The starting design is a 71-residue minibinder, modelled against a methyltransferase from Heliobacteriaceae.

Target: MIFADWLPDAYRVLKPGGALYCYTRWDVYPQWHQRIAQLFTVKNCIIWSKNGGGMGDLRGQYSPSHEFLIFTTKGRHILNGKRISDVWPVARDAAAHHVHPTQKPVKLAETIIAKSSNPGDTVLIPFCGSGSDCVAAKKLGRRFIAFDVEQRYIDAAIKRVELVA

Starting design: MKELIELIKKFIEAGANHFVIDLENPDDIDPEEFKKEIKKELRTNGDKWKEVDILLTTPDGDEEQISIKKN

Co-folded model of the target and the binder:
Amino acid sequence: MIFADWLPDAYRVLKPGGALYCYTRWDVYPQWHQRIAQLFTVKNCIIWSKNGGGMGDLRGQYSPSHEFLIFTTKGRHILNGKRISDVWPVARDAAAHHVHPTQKPVKLAETIIAKSSNPGDTVLIPFCGSGSDCVAAKKLGRRFIAFDVEQRYIDAAIKRVELVA
Amino acid sequence: MKELIELIKKFIEAGANHFVIDLENPDDIDPEEFKKEIKKELRTNGDKWKEVDILLTTPDGDEEQISIKKN
Repeated sequence: MIFADWLPDAYRVLKPGGALYCYTRWDVYPQWHQRIAQLFTVKNCIIWSKNGGGMGDLRGQYSPSHEFLIFTTKGRHILNGKRISDVWPVARDAAAHHVHPTQKPVKLAETIIAKSSNPGDTVLIPFCGSGSDCVAAKKLGRRFIAFDVEQRYIDAAIKRVELVA
Repeated sequence: MKELIELIKKFIEAGANHFVIDLENPDDIDPEEFKKEIKKELRTNGDKWKEVDILLTTPDGDEEQISIKKN
């Protein structure tokens, strides 16, 4: 699977003790776990529990109501703050479907950034959409490098980030 | 620097939306050098994209946009 050929580059880019969070689904999780574990320490399969069911196969499938985050580390990584469950109830953002099909809720990004980084740290945000993740990073005092292939998304993201005090 | 740019390129090609926390040597990323190198790499090596926009935090805490179009 060429889909994960970036894993060695991610390993090299992370400082010792850094973290990588991989969004995945139940049906591809085994392949992801296997590939990631060759390089990183897999710490959790975090369950993002959504507020409502997705479409899926309306007649042949239970309504899909979760996705996974594979929490992985390069060496020893210490999570910040109070210990929390690896089941995260975070409502999906209905507007994210319209703007960017793979965009995740801001609250999900805030949790990741708060638990795995400190103020002044730099977060890489691939396919940032309209900038919700960038807003989260700035609100939390983190630096970021974000990108997208749709210019209208980055223009919107800049405006939103500039409004953060 | 070269490793980060290669990672960004591979993410763009794969379409992956993943978080990378605590980059190695984050204080050594010079925005002007980064802009120069990533424009060079992406303009000459893009396959399935026509335009990439990068938004980053400058050392002063502001934000800077880098827009890269495939030739």

The binder's first helix lies against the target's Trp6, Leu124 and Phe147. Its first strand makes backbone hydrogen bonds with target Ala19, Tyr21 and Leu124, and its second with target Phe144, Ala146 and Asp148. The structures and the effect of every substitution are computed, not measured. Each design alters the best binder so far, the incumbent, and is compared with it.

## Design 1: His18Val

How does His18Val affect binding strength?

Prediction: Binding strength increases. In the binder's first strand, histidine touches target Trp6, Cys22 and Trp32. Valine gives up Trp32 but adds Leu20 and Pro126, and binder Asn17 gains a backbone hydrogen bond to target Tyr23. A compact, nonpolar side chain probably suits this greasy site better. This becomes the incumbent.

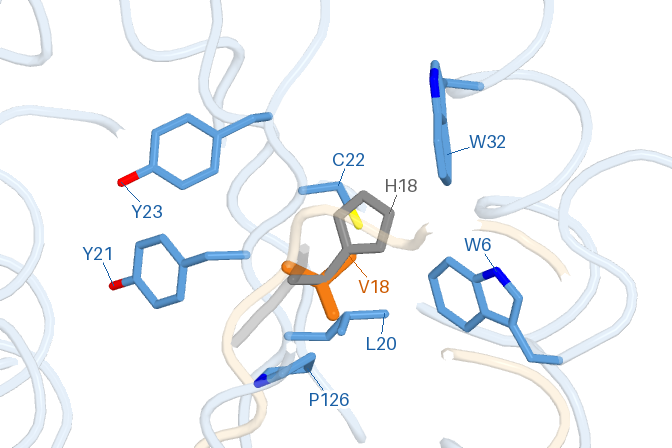
His18Val near target Trp6, Leu20, Cys22 and Pro126, with the old side chain gray, the new one orange and target residues blue. Dashes in these pictures mark polar contacts in a single prediction; the discussion ignores those that don't recur across predictions.

## Design 2: Leu55Glu

Would you expect Leu55Glu to destabilise the complex?

Prediction: Yes, severely. Leucine, in the second strand, rests on target Phe144, Ala157 and Ile158. With glutamate, no reliable binding arrangement emerges, plausibly because burying a charge among these nonpolar residues is costly. Leucine stays.

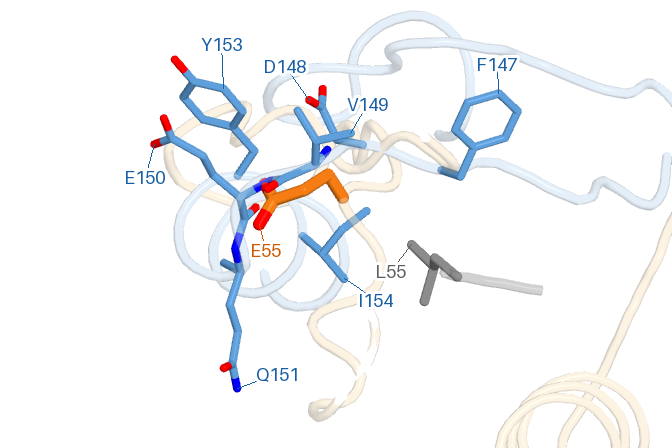
Leu55Glu overlaid on the earlier pose, near target Phe147, Asp148 and Ile154.

## Design 3: Ile12Leu and Asp53Phe

Is binding gained or reduced with Ile12Leu and Asp53Phe?

Prediction: Gained. Leu12, in the helix, keeps target Phe147 and adds Phe127. Phe53, in the second strand, keeps aspartate's contacts, including the backbone bond to target Asp148, and spreads onto Val149 and Glu150. Either could help by covering more surface. Both carry forward.

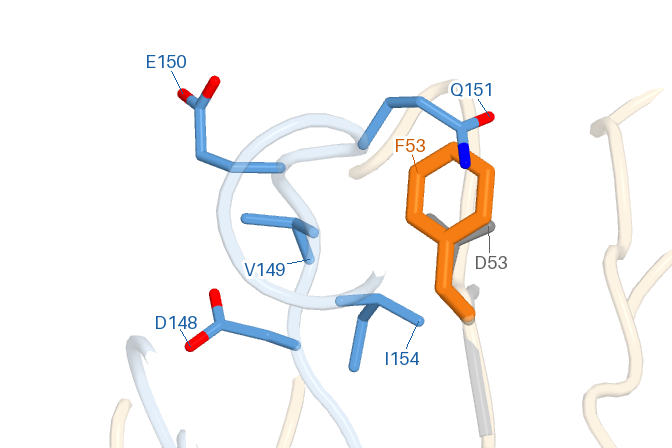
Asp53Phe beside target Asp148, Val149, Glu150, Gln151 and Ile154.

## Design 4: Ala14Gly and Asp28Thr

What is the expected outcome of Ala14Gly with Asp28Thr?

Prediction: Probably unchanged binding. Ala14 in the helix only grazes target Trp6, as Asp28 in a loop does target Arg143. Neither replacement holds a lasting contact, but there seems little to lose. The incumbent stands.

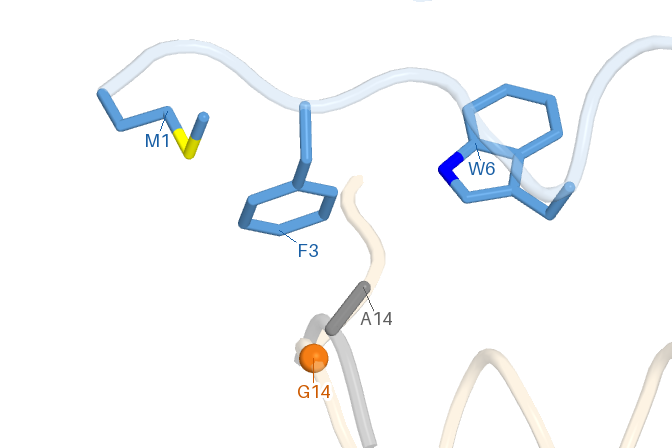
Ala14Gly near target Met1, Phe3 and Trp6.

## Design 5: Glu3Arg and Ile54Val

True or false: Glu3Arg with Ile54Val strengthens binding.

Prediction: False; binding is essentially unchanged. Arg3, in the helix, leans on target Arg12, which glutamate hardly reached. Strand position 54 only brushes target Ile145, Ala146 and Phe147 with either side chain. Both positions look peripheral, and neither substitution is kept.

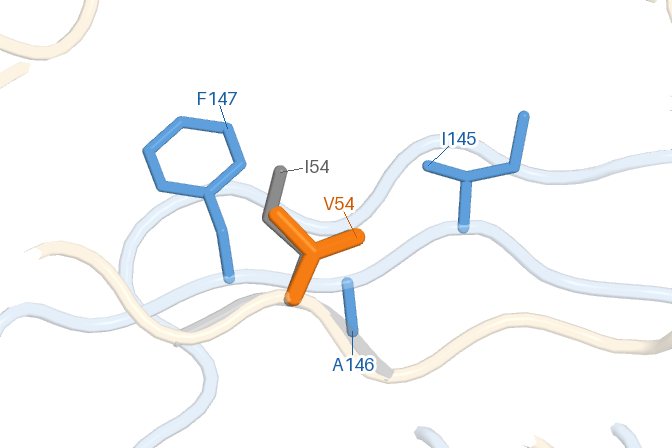
Ile54Val beside target Ile145, Ala146 and Phe147.

## Design 6: Leu7Tyr and Thr57Phe

True or false: Leu7Tyr with Thr57Phe changes binding very little.

Prediction: False; binding deteriorates sharply. Leu7, in the helix, fits against target Asp9, Ala10, Val13 and Leu124, while Thr57 hydrogen-bonds to the backbone of target Phe144. The variant finds no dependable pose. Either aromatic ring may be too bulky, and both are rejected.

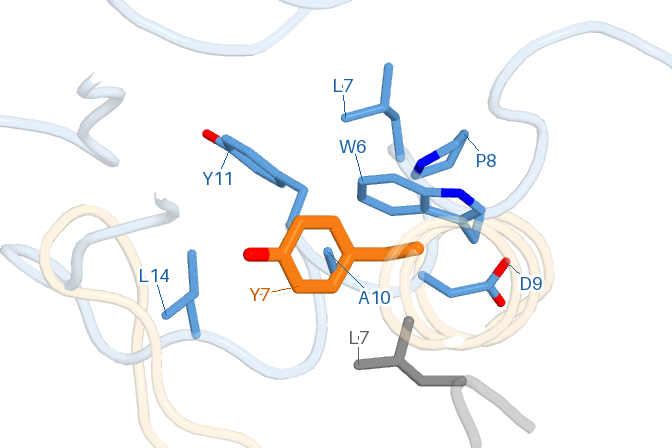
Leu7Tyr overlaid on the earlier pose, near target Trp6, Asp9 and Ala10.

## Design 7: Glu3Ile and Ala14Ser

What do Glu3Ile and Ala14Ser do to binding strength?

Prediction: Binding strength is about the same. Ile3 settles against target Asp9 and Arg12, while Ser14 only skims target Asp5 and Trp6. These two helix positions again appear tolerant, and the incumbent remains.

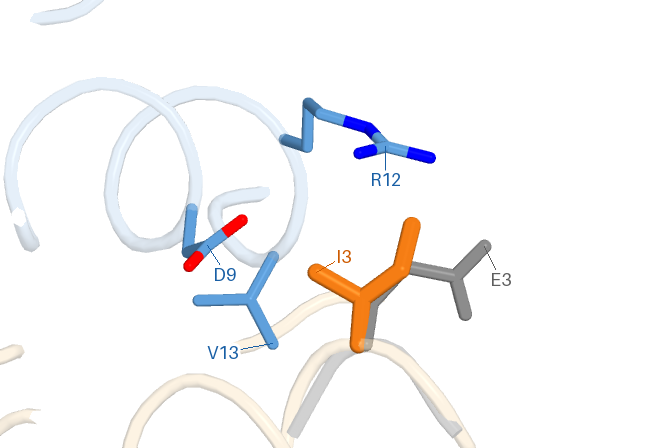
Glu3Ile near target Asp9, Arg12 and Val13.

## Design 8: Phe11Leu

Would you expect Phe11Leu to destabilise the complex?

Prediction: No, stability likely stays the same. Leucine lets go of target Leu124 and Pro126 but keeps Trp6 and Phe147. A smaller hydrophobic side chain apparently suffices at this helix position. With no gain, phenylalanine stays.

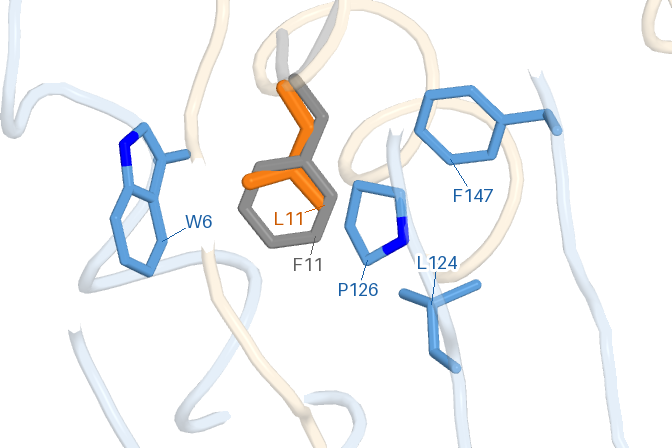
Phe11Leu among target Trp6, Leu124, Pro126 and Phe147.

## Design 9: Glu24Lys and Glu63Asp

Do Glu24Lys and Glu63Asp together increase or reduce binding?

Prediction: They reduce it. Lys24, in a loop, keeps the backbone bond to target Val13 and adds contacts with Arg12 and Lys15, bringing positive charges together. Asp63, in the third strand, keeps the salt bridge to target Lys138 but loses glutamate's packing against Lys138, Phe144 and Val161. Either could be responsible, and neither is kept.

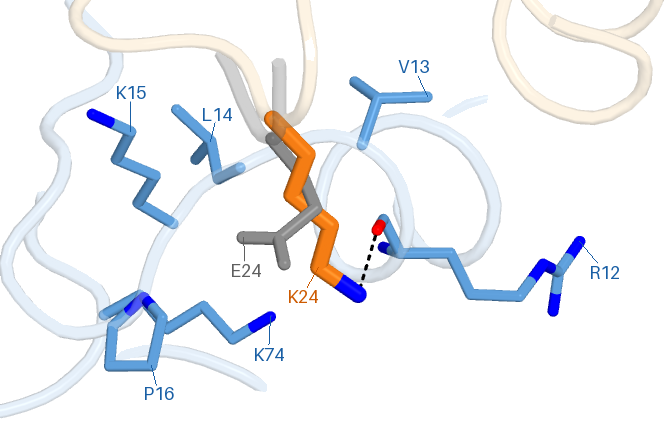
Glu24Lys near target Arg12, Val13 and Lys15.

## Design 10: Trp49Tyr and Leu56Ile

What outcome is expected from Trp49Tyr with Leu56Ile?

Prediction: Probably improved binding. In the loop before the second strand, tryptophan scarcely meets target Val149, whereas tyrosine sits against both Val149 and Phe127. Ile56 contacts target Ile145 as leucine did, with a branched shape well suited to strands. Their contributions cannot be separated, and both join the incumbent.

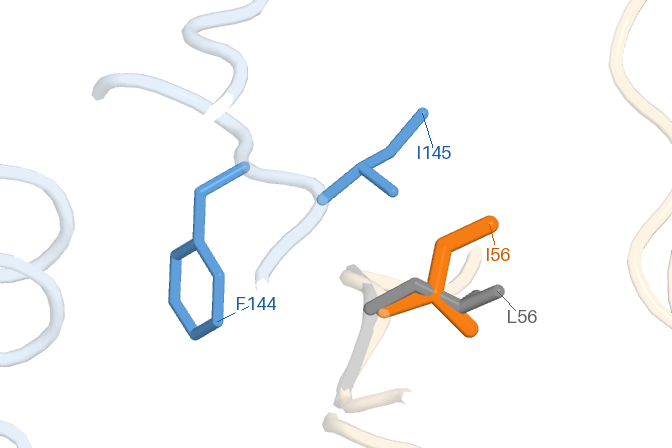
Leu56Ile beside target Phe144 and Ile145.

## Design 11: Phe11Ser and Val52Ile

True or false: Phe11Ser with Val52Ile tightens binding.

Prediction: False; binding gets much weaker. Ser11 loses target Trp6, Leu124, Pro126 and Phe147, touching Ile145 instead. Strand position 52 makes only glancing contact before and after. Since leucine was tolerated at 11, lost hydrophobic bulk is the likelier cause, though it is not isolated. Both are dropped.

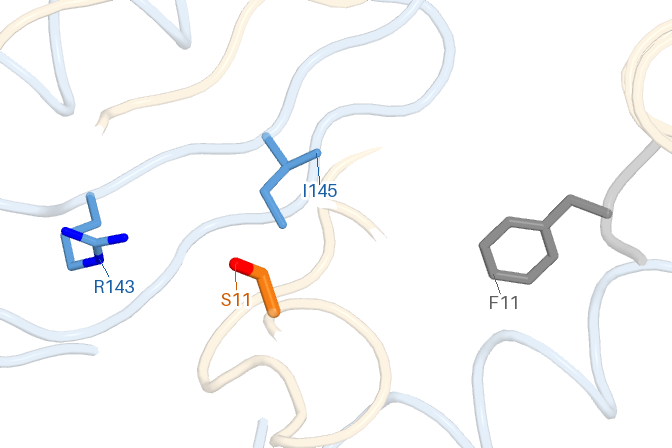
Phe11Ser near target Arg143 and Ile145, with the old binder overlaid on the new pose.

## Design 12: Glu63Lys

True or false: Glu63Lys makes little difference to binding.

Prediction: False; binding falls steeply. Lysine touches target Val161 and Glu162, but loses Phe144 and the salt bridge to Lys138. Reversing the charge probably turns that attraction into repulsion. Glutamate stays.

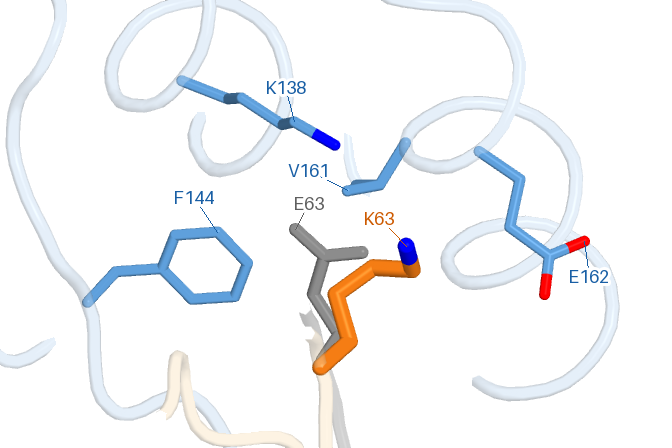
Glu63Lys near target Lys138, Phe144, Val161 and Glu162.

## Design 13: Asp22Glu

What is the impact of Asp22Glu on binding strength?

Prediction: Essentially none. This loop residue keeps its backbone bonds to target Lys15 and Thr122. The longer glutamate adds a salt bridge to Lys15 and a hydrogen bond to target His77, but also presses against the like-charged target Asp121, which may offset them. Aspartate is retained.

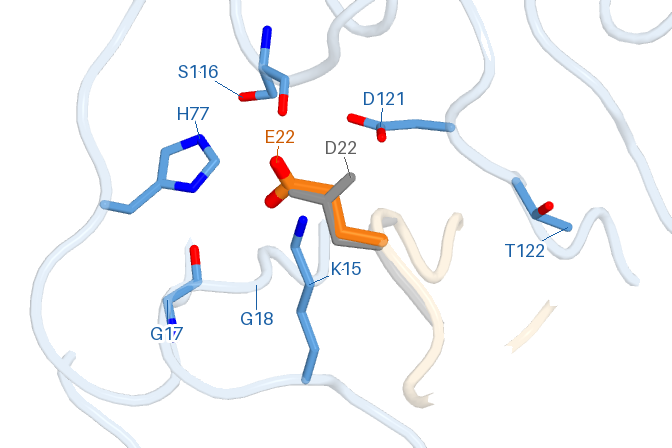
Asp22Glu near target Lys15, His77, Asp121 and Thr122.

## Design 14: Glu13Asp and Phe53Glu

Would Glu13Asp with Phe53Glu destabilise the complex?

Prediction: Yes, it likely would. Helix position 13 loses only a faint touch on target Ile2. Glu53 loses target Val149 and Glu150, returning to the footprint of the original aspartate. That suggests the ring is useful, although neither change is tested alone. The incumbent holds.

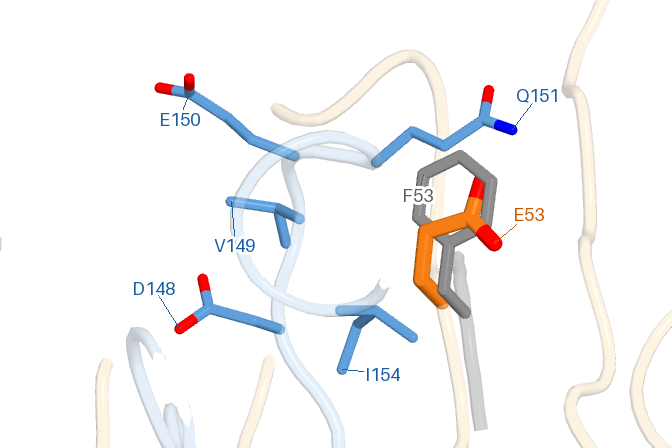
Phe53Glu beside target Asp148, Val149, Glu150, Gln151 and Ile154.

## Design 15: Leu23Ser

Is binding gained or reduced with Leu23Ser?

Prediction: Greatly reduced. Leucine reaches from its loop to target Val13, Thr122 and Leu124. Serine trades these for a hydrogen bond to the backbone of target Gly17, seemingly a poor exchange for a hydrophobic anchor. Leucine stays.

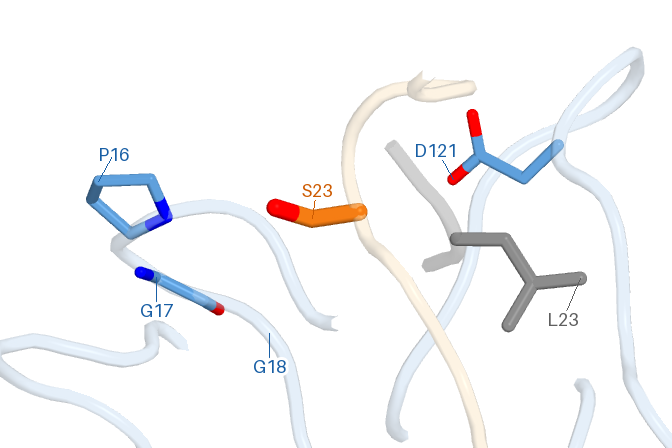
Leu23Ser near target Pro16, Gly17 and Gly18, with the old binder overlaid on the new pose.

## Design 16: Tyr49Phe and Leu55Tyr

What is the expected outcome of Tyr49Phe with Leu55Tyr?

Prediction: Probably much weaker binding. Phe49 keeps target Val149 but loses Phe127. Tyr55 keeps all of leucine's contacts and adds target Val161. The contacts do not readily explain so large a drop, though a bulky, polar-tipped ring may fit poorly at 55. Neither is kept.

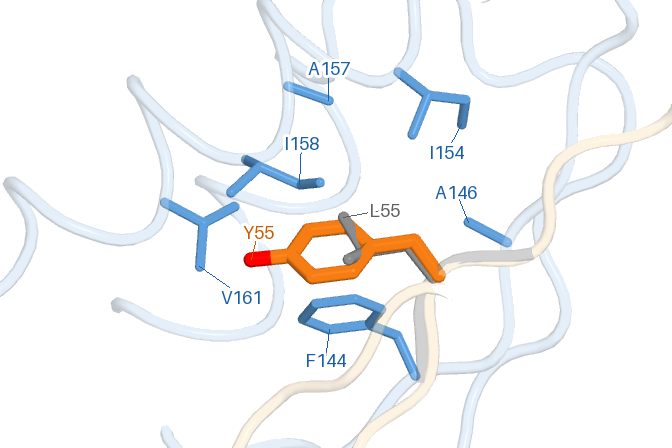
Leu55Tyr among target Phe144, Ala157, Ile158 and Val161.

## Design 17: Glu24Lys and Thr57Ala

True or false: Glu24Lys with Thr57Ala strengthens binding.

Prediction: False; binding weakens greatly. Lys24 again approaches target Arg12 and Lys15, and lies near the positive target Lys74. Ala57 keeps the backbone pairing with target Phe144 but loses threonine's side-chain hydrogen bond to it and the contact with target Arg143. Binder Glu63 also loses some packing. Either substitution may contribute, and both are discarded.

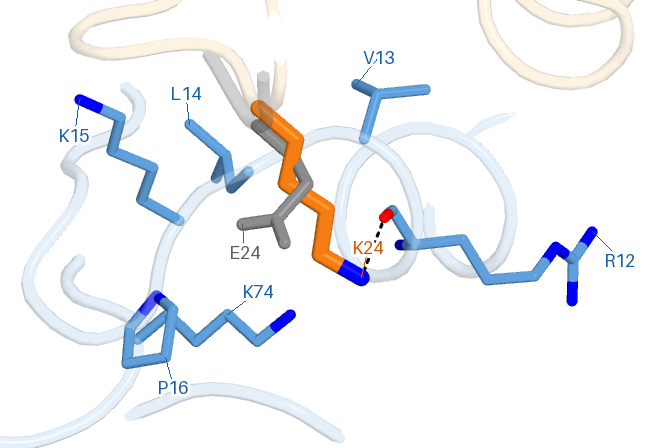
Glu24Lys near target Arg12, Val13, Lys15 and Lys74.

## Design 18: Glu6Asp

True or false: Glu6Asp changes binding very little.

Prediction: True. In the binder's helix, glutamate sits close to the like-charged target Asp9, while the shorter aspartate only just reaches it. Any repulsion relieved appears minor, and the incumbent is unchanged.

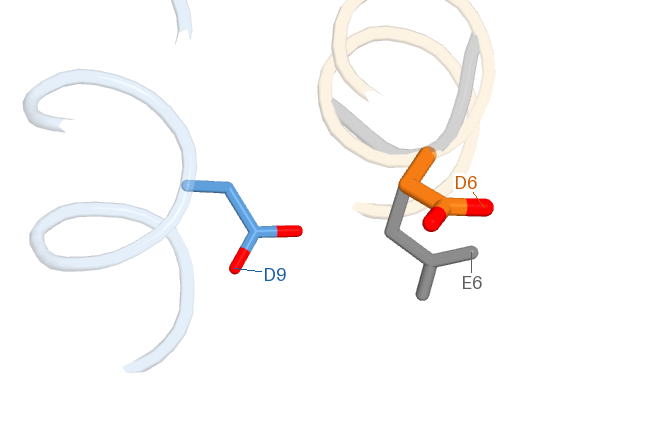
Glu6Asp beside target Asp9.

## Design 19: Leu7Phe and Ile21Lys

How do Leu7Phe and Ile21Lys affect binding strength?

Prediction: It drops sharply. The binder adopts a different pose. Phe7 keeps leucine's partners and adds target Phe147. Lys21, in the first strand, abandons isoleucine's site among target Tyr21, Ile112 and Val123, along with its backbone bond to target Ala19, and pairs with target Phe144 instead. A charge in that largely nonpolar site is the likelier cause, but the ring may contribute. Neither carries forward.

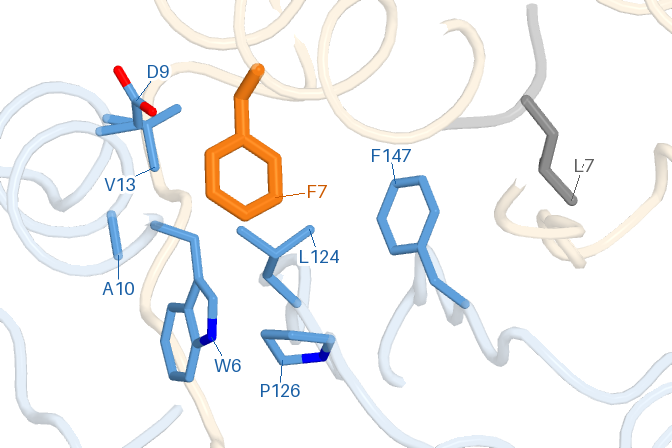
Leu7Phe near target Asp9, Ala10, Val13, Leu124 and Phe147, with the old binder overlaid on the new pose.

## What the target wants

The best binder is Design 10, which carries Ile12Leu, His18Val, Trp49Tyr, Asp53Phe and Leu56Ile. It is predicted to bind far better than the start, with a confidently modelled interface.

Final design: MKELIELIKKFLEAGANVFVIDLENPDDIDPEEFKKEIKKELRTNGDKYKEVFILITTPDGDEEQISIKKN

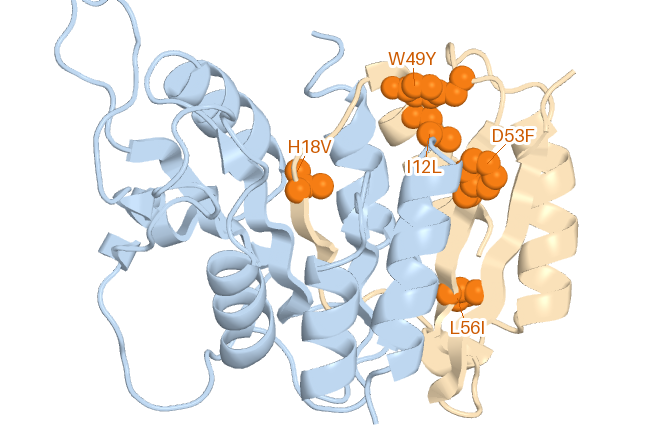
The final complex, with the target pale blue, the binder pale orange and side chains that differ from the start as orange spheres.

The predictions favor a binder that pairs its backbone with the target's strands and covers the neighbouring nonpolar surface. The clearest evidence, from single substitutions, supports valine at binder position 18, leucine at 23 and 55, and glutamate at 63 facing target Lys138. Position 11 accepts phenylalanine or leucine against target Trp6 and Phe147.

Paired substitutions, with less certainty, favor leucine at binder positions 7 and 12, isoleucine at 21 and 56, tyrosine at 49, phenylalanine at 53 and a hydrogen-bonding threonine at 57. Positions 3, 6, 14, 22, 28 and 54 tolerate the changes tried.

The predictions argue against charged or small polar residues at the hydrophobic anchors, and against lysine at binder position 63. They also suggest caution with lysine at 24 and rings at 7, 55 and 57, since an extra contact does not by itself improve predicted binding.